# Nanobody edits at a surface of the Clp protease proteolytic subunit

The target was the proteolytic subunit of the ATP-dependent Clp protease, an enzyme that degrades proteins. The site combined a helical stretch running from S149 to A160 with neighbouring helices and loops.

Target sequence: MTTNTISIPYVLERSSEGERSYDLASRMMQDRIIMIDHQFDEAMAHVVKMQLMYLDARSNNPISIYISSPGGSVHDGLGIRDVIGNCRSPIKTIVMGYAASMGCYLQSVCGTSGQRLAGQNAYIMAHQVSSGTKGLVTDQEIALNHTKSLNKLLTSQIAAAVGVTHEQFLFDCDRDLWLNAEEALNYGELGFIDGILVGERNDKGQYKVKRRGGSFDWV

The binder was a 125-residue nanobody with three binding loops, CDR1 to CDR3.

Starting sequence: EVQLVESGGGLVQPGGSLRLSCAASRFLSDSFKLYWVRQAPGKGLEWVSEISLANGNTKYPDSVKGRFTISRDNAKNTLYLQMNSLRPEDTAVYYCAAINLPTLSDYGEEAKYYRGQGTLVTVSS

Co-folded model of the target and the binder:
Amino acid sequence: MTTNTISIPYVLERSSEGERSYDLASRMMQDRIIMIDHQFDEAMAHVVKMQLMYLDARSNNPISIYISSPGGSVHDGLGIRDVIGNCRSPIKTIVMGYAASMGCYLQSVCGTSGQRLAGQNAYIMAHQVSSGTKGLVTDQEIALNHTKSLNKLLTSQIAAAVGVTHEQFLFDCDRDLWLNAEEALNYGELGFIDGILVGERNDKGQYKVKRRGGSFDWV
Amino acid sequence: EVQLVESGGGLVQPGGSLRLSCAASRFLSDSFKLYWVRQAPGKGLEWVSEISLANGNTKYPDSVKGRFTISRDNAKNTLYLQMNSLRPEDTAVYYCAAINLPTLSDYGEEAKYYRGQGTLVTVSS
Repeated sequence: MTTNTISIPYVLERSSEGERSYDLASRMMQDRIIMIDHQFDEAMAHVVKMQLMYLDARSNNPISIYISSPGGSVHDGLGIRDVIGNCRSPIKTIVMGYAASMGCYLQSVCGTSGQRLAGQNAYIMAHQVSSGTKGLVTDQEIALNHTKSLNKLLTSQIAAAVGVTHEQFLFDCDRDLWLNAEEALNYGELGFIDGILVGERNDKGQYKVKRRGGSFDWV
Repeated sequence: EVQLVESGGGLVQPGGSLRLSCAASRFLSDSFKLYWVRQAPGKGLEWVSEISLANGNTKYPDSVKGRFTISRDNAKNTLYLQMNSLRPEDTAVYYCAAINLPTLSDYGEEAKYYRGQGTLVTVSS
């Protein structure tokens, strides 16, 4: 729905010192929650990078990133990865909806081990980098070589993160590779996700998680 | 190139203990994460433990938490899995694995997954 932006609602919080009004996204950041529910572009990456830097500077408690995204700009996604790499805080990546393309990359490569999670109805989609070229033949060759380099970088990193050989991963994603949550959990030796959220929170505020191999624990 | 070689598997009675070793052929930098995974008969691969070389943090699923301990000896480039209070359901081939995730500044470097050949652990009376 690109023609009508849904307004983020405001929340009022009352204390002995009065009322404060927050937009809901800002209030969720106080709980260290970041939403990536848009295509990857400059504006989205700008905000997410600032949110990560802000939260990581305030404490080293886990940061939760909820993902529902078709992917998008490779370079904006790699910028987010670099910021995550500088964080001292553990990063939970949680797919609620789907994570495709660069969304899949962020989910599988950037999440802290054991904390790459998804909802029961989530989907993961992996594919190779695509592009088109125009102009003089020399300009087209330069653009193609850059695209090949990016494709090799991204697919090799996903392959490593999910525990398959690069060759096997390229074979599997020669066309769009769509995986439901169970398939994503069991793909390769490590999976695109480490667990599936399967229940209500316990008294400590943790979610019940189904792990590969059929065991359960709490996160 | 990195080669991972597991050793220490064998037959052990329920309640027993076993220590697995994984020797790396050369030094592994902080960009590596090291894992133990296992495959029981008729089942898929199960993550058993992880250690981050960057900060030394360890992680375990509930199925082995409290019984298994991952550790490493930086001087020997060796990863260990101490398995205590073993149960028949721990019977599996255990694999050592490593992931290298270099940055773009590691020009020409490719991210790579390494896995050993595995070592069999059998728990039976």

Numbering is sequential along each chain and follows no antibody scheme. A script chose the edits and applied them to the best design so far. All structures, and every gain, loss or neutral effect, were computational estimates rather than measurements.

## The base of CDR3 and the CDR2 flank

The first variant changed Y to R at position 113 of CDR3. The tyrosine had rested against target A160, G163, E189 and L190 and hydrogen-bonded to E189. Following this edit, the target was predicted to be bound less well than by the starting design. No reliable placement of the binder emerged. Although arginine could in principle pair with E189, it probably replaced the ring's packing poorly.

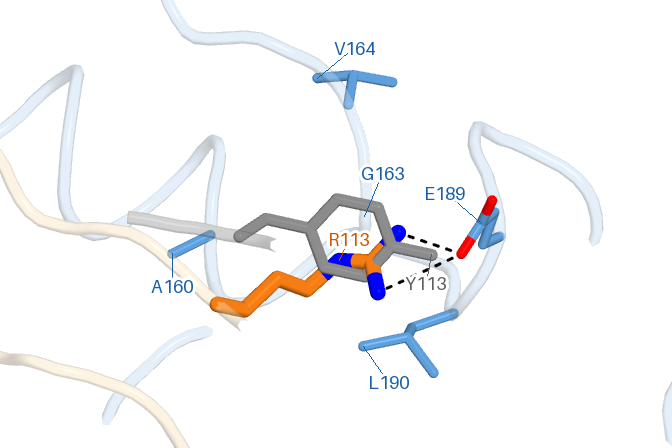
Y to R at position 113 near target A160, E189 and L190, with the old side chain gray, the new one orange and target residues blue. These views use one predicted model apiece and draw its polar contacts as dashes; a bond that most other predictions lack is treated as absent in the text.

In CDR2, N was changed to F at position 57, where the asparagine had made no consistent target contact. Predicted affinity stood above that of the starting design, and the edit was carried forward. F57 lay against target N86, C87 and R88, and binder K59 gained a contact with target P90. The larger ring apparently reached a surface that asparagine had left uncovered.

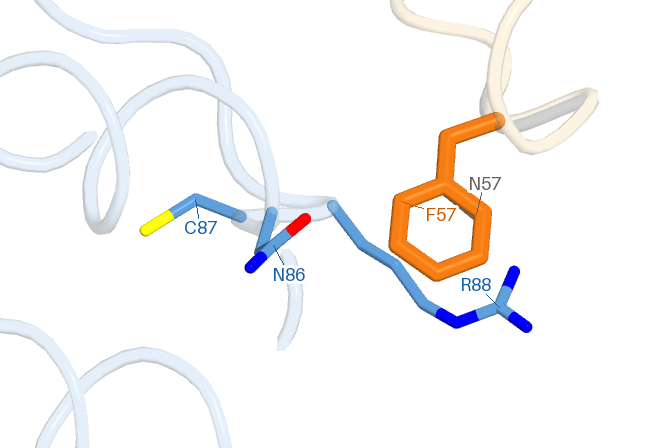
N to F at position 57 beside target N86, C87 and R88, with the old binder laid onto the new pose.

## CDR3 along the target helix

P was changed to H at position 102, whose backbone had hydrogen-bonded to target Q157. This made for a far worse predicted binder than the best design so far. The complex could not be modelled with confidence. Proline restricts the backbone and may have held the loop in the shape needed for that bond.

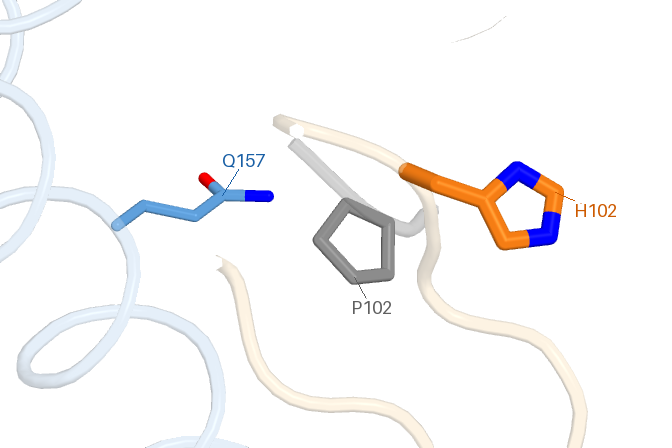
P to H at position 102, with target Q157.

Another variant changed Y to L at position 107, which had no persistent partner on the target. The target was expected to be bound about as well as by the best design so far, and the edit was not kept. L107 touched target S149 and L153 and formed a backbone hydrogen bond to K152, so added contacts did not by themselves yield a gain.

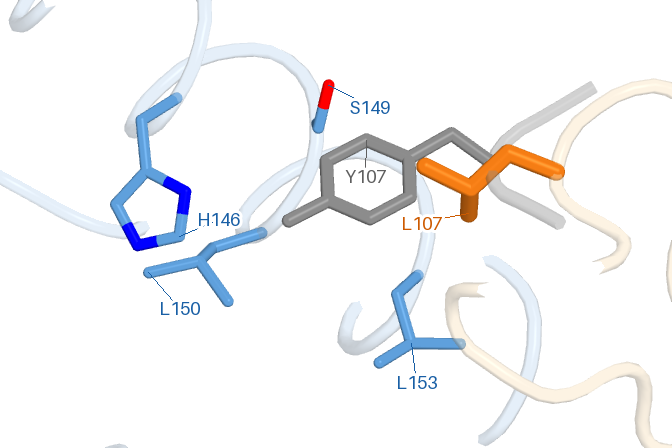
Y to L at position 107, with target H146, S149, L150 and L153.

Y to A at position 107 was then combined with A to G at position 111. Of the old residues, only A111 had steadily contacted the target, at S156 and Q157. Computed affinity rose above that of the best design so far, and both edits were carried forward. A107 remained without a stable contact, while the G111 backbone hydrogen-bonded to target S156. Losing the methyl group may have let the loop approach the helix, although this variant did not separate the two edits.

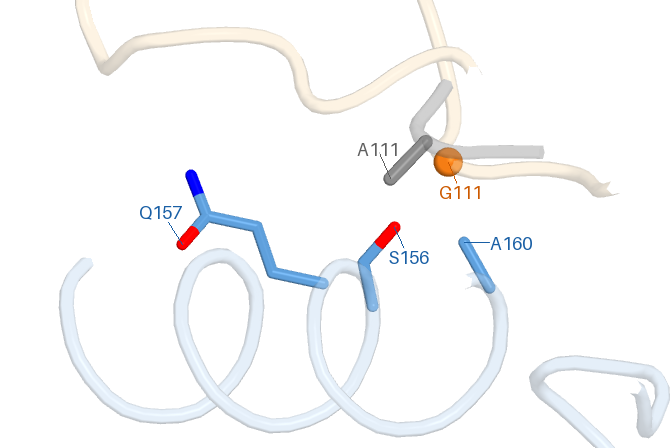
A to G at position 111, with target S156, Q157 and A160.

The next variant changed D to E at position 106 and K to F at position 112. D106 had lacked a steady contact, and K112 had only grazed target A160. The pair made for a worse modelled binder than the best design so far. Neither new side chain added a contact, and the bond between binder G111 and target S156 disappeared, suggesting a shift in the loop.

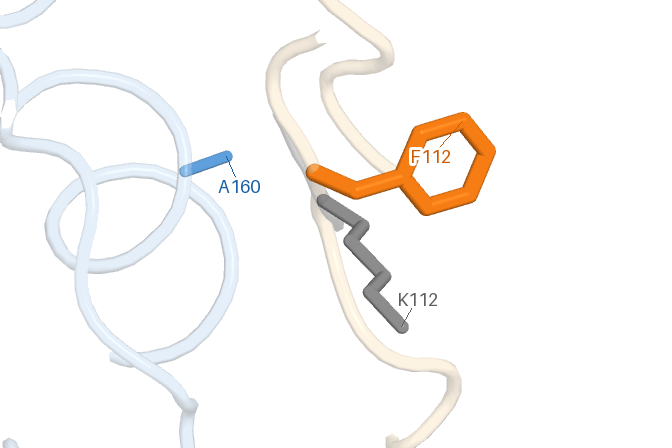
K to F at position 112, with target A160.

F to N at position 57 was tried with T to I at position 103 and K to G at position 112. F57 had covered target N86 to R88, while T103 and K112 had brushed target L153 and A160, respectively. The target was predicted to be bound far less well than by the best design so far. No dependable pose was obtained. Removing the useful ring probably contributed, but the share of each edit was unknown.

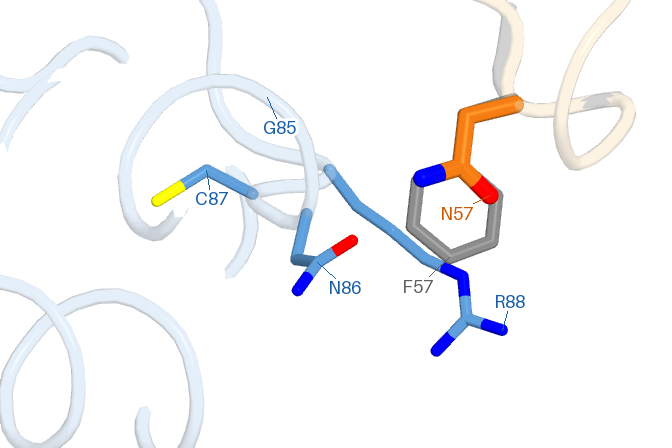
F to N at position 57, with target G85, N86, C87 and R88.

E to D at position 110 was paired with K to F at position 112. E110 had made marginal contact with target S156 and H166, as K112 had with A160. Predicted affinity fell far below that of the best design so far. The binder's placement was uncertain, leaving no contacts to explain the loss.

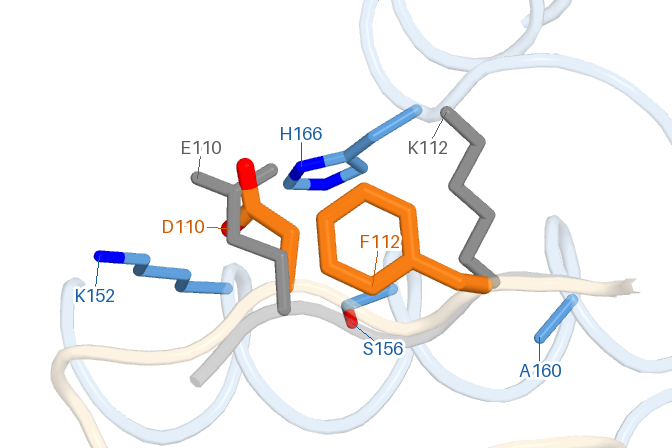
E to D at position 110 and K to F at position 112, with target K152, S156, A160 and H166.

L to Y at position 101 came together with G to L at position 111. L101 had sat against target V109 and Q157, and G111 had supplied the backbone bond to target S156. These edits made for a far worse computed binder than the best design so far, with no trustworthy pose. Both added bulk close to the helix, so either could have crowded it.

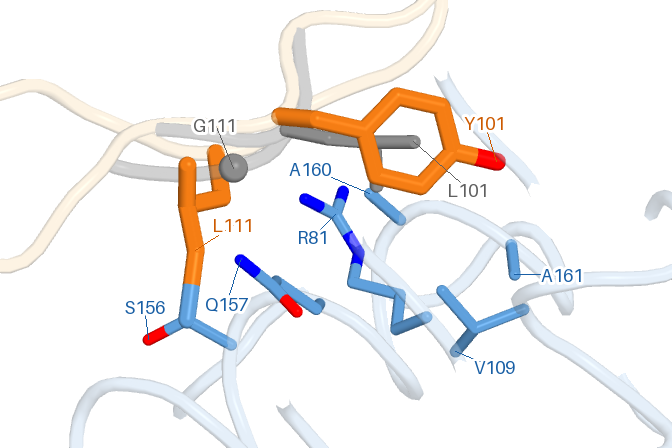
L to Y at position 101 and G to L at position 111, with target V109, S156, Q157 and A160.

## CDR3 near target A160 and H166

K to F at position 112 was next tested alone, replacing the lysine that had skimmed target A160. The target was expected to be bound far less well than by the best design so far. F112 touched A160 just as lightly, so the contacts did not explain the result.

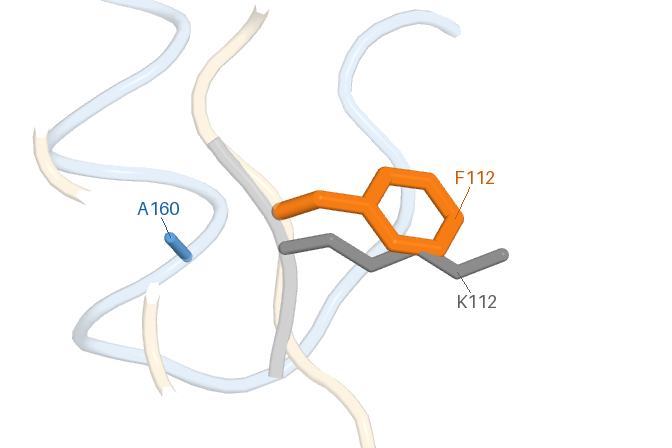
K to F at position 112, beside target A160.

E to D at position 110 was also tested alone, shortening a side chain that had just reached target S156 and H166. Modelled affinity stood about level with that of the best design so far, and the edit was not kept. D110 formed a salt bridge with target K152, while binder Y35 lost its packing against target S113. These changes may have offset each other.

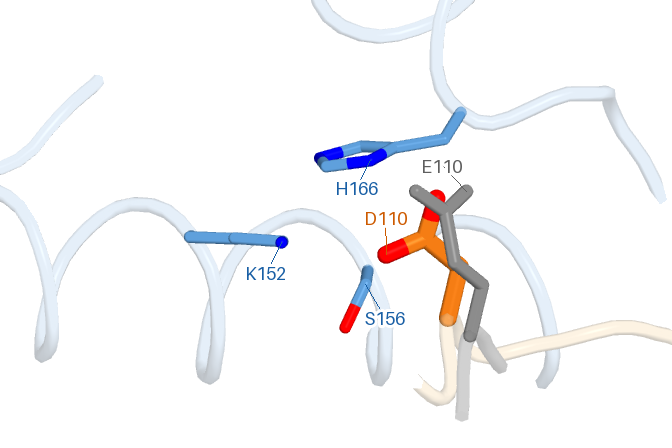
E to D at position 110, with target K152, S156 and H166.

E to V at position 109 was then combined with E to D at position 110. E109 had held no steady contact, and E110 only its faint ones with target S156 and H166. The combination made for an essentially unchanged predicted binder, and the best design so far was retained. Binder V109 grazed target S156 and D110 lay against target H166, apparently adding little.

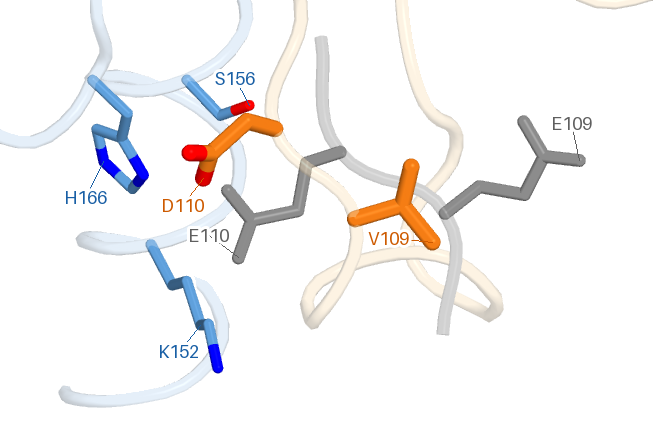
E to V at position 109 and E to D at position 110, with target K152, S156 and H166.

A further variant joined N to F at position 100, E to D at position 110 and K to F at position 112. N100 and K112 had lightly touched target A160, and E110 had brushed target S156 and H166. Following these edits, the target was predicted to be bound better than by the best design so far, and all three were carried forward. D110 rested against target H166 and hydrogen-bonded to it, while both phenylalanines scarcely reached A160.

The same edits at 110 and 112 had fared far worse without F100, so F100 made the difference in that setting. Its contacts did not show why, although it may have helped the loop accommodate F112.

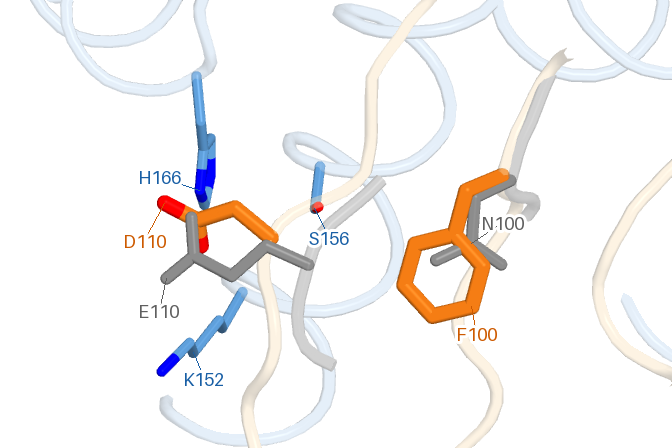
E to D at position 110 and N to F at position 100, with target K152, S156 and H166.

## CDR3 and CDR2 against the helix and the S113 loop

I was changed to L at position 99, where CDR3 had packed against target A160. Computed affinity stood roughly level with that of the best design so far, and isoleucine was retained. Leucine made the same contact, and framework G44 regained a backbone hydrogen bond to target S215 that the preceding edits had removed. The two similarly sized hydrophobic residues appeared interchangeable here.

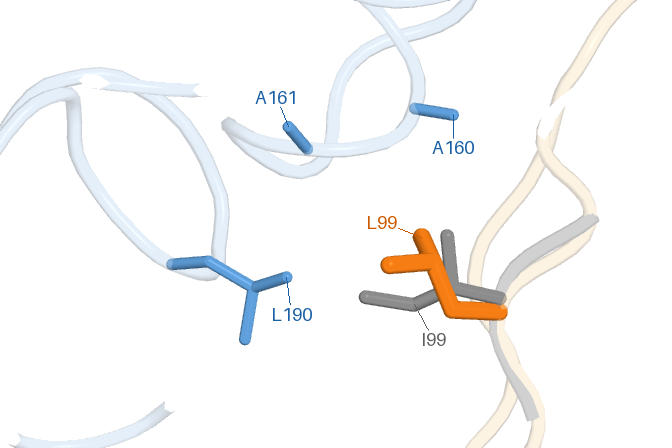
I to L at position 99, with target A160, A161 and L190.

In CDR2, E was changed to Y at position 50, which by then only skirted target T112 and S113. The edit made for a far worse predicted binder than the best design so far. No well-defined complex resulted. The ring may have been too bulky beside this target loop, or the lost charge may have mattered.

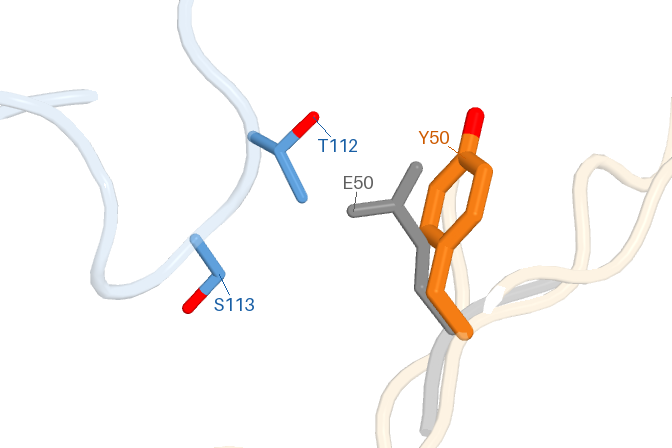
E to Y at position 50 near target T112 and S113, with the variant laid onto the earlier design's pose.

G was changed back to A at position 111, the CDR3 residue whose backbone had bonded to target S156. The target was expected to be bound far less well than by the best design so far. A111 kept that bond and packed against S156, binder L104 gained contact with target S149, and framework R115 formed a salt bridge with target E189. However, binder D110 lost its packing against target H166. Even a methyl group may have disturbed the loop's fit, consistent with both earlier variants at this position.

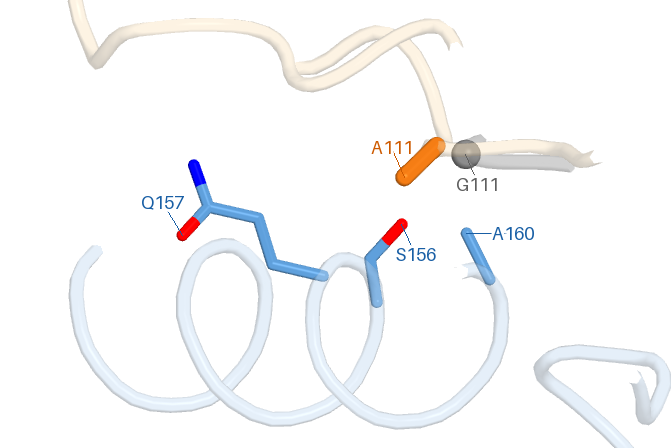
G to A at position 111, with target S156, Q157 and A160.

## The interface as a whole

The best design overall carried N to F at positions 57 and 100, Y to A at position 107, E to D at position 110, A to G at position 111 and K to F at position 112. It was predicted to bind far better than the starting design, with moderate confidence in the modelled interface.

Final sequence: EVQLVESGGGLVQPGGSLRLSCAASRFLSDSFKLYWVRQAPGKGLEWVSEISLANGFTKYPDSVKGRFTISRDNAKNTLYLQMNSLRPEDTAVYYCAAIFLPTLSDAGEDGFYYRGQGTLVTVSS

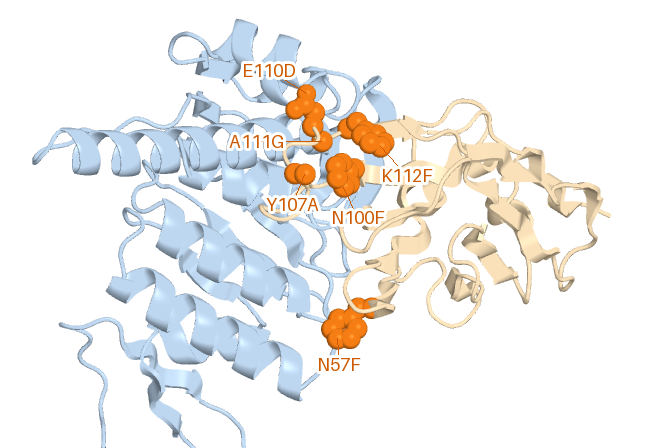
The whole final complex, with the target pale blue, the binder pale orange and side chains that differ from the start as orange spheres.

The predictions favored a CDR3 fitted closely to the target helix. Hydrophobic side chains met target A160 (binder I99 or L99), Q157 (L101) and L153 (L104). The backbones of binder P102, G108 and G111 hydrogen-bonded to target Q157, K152 and S156, respectively. On either side, aromatic rings were favored: binder F57 against target N86 to R88, and Y113 against target L190. A short acidic side chain at binder position 110 could engage target H166, although that edit was neutral alone.

The predictions argued against replacing binder P102 with histidine, Y113 with arginine or E50 with tyrosine, against enlarging G111, and against introducing F112 without F100. They favored preserving the loop's fit over simply adding contacts.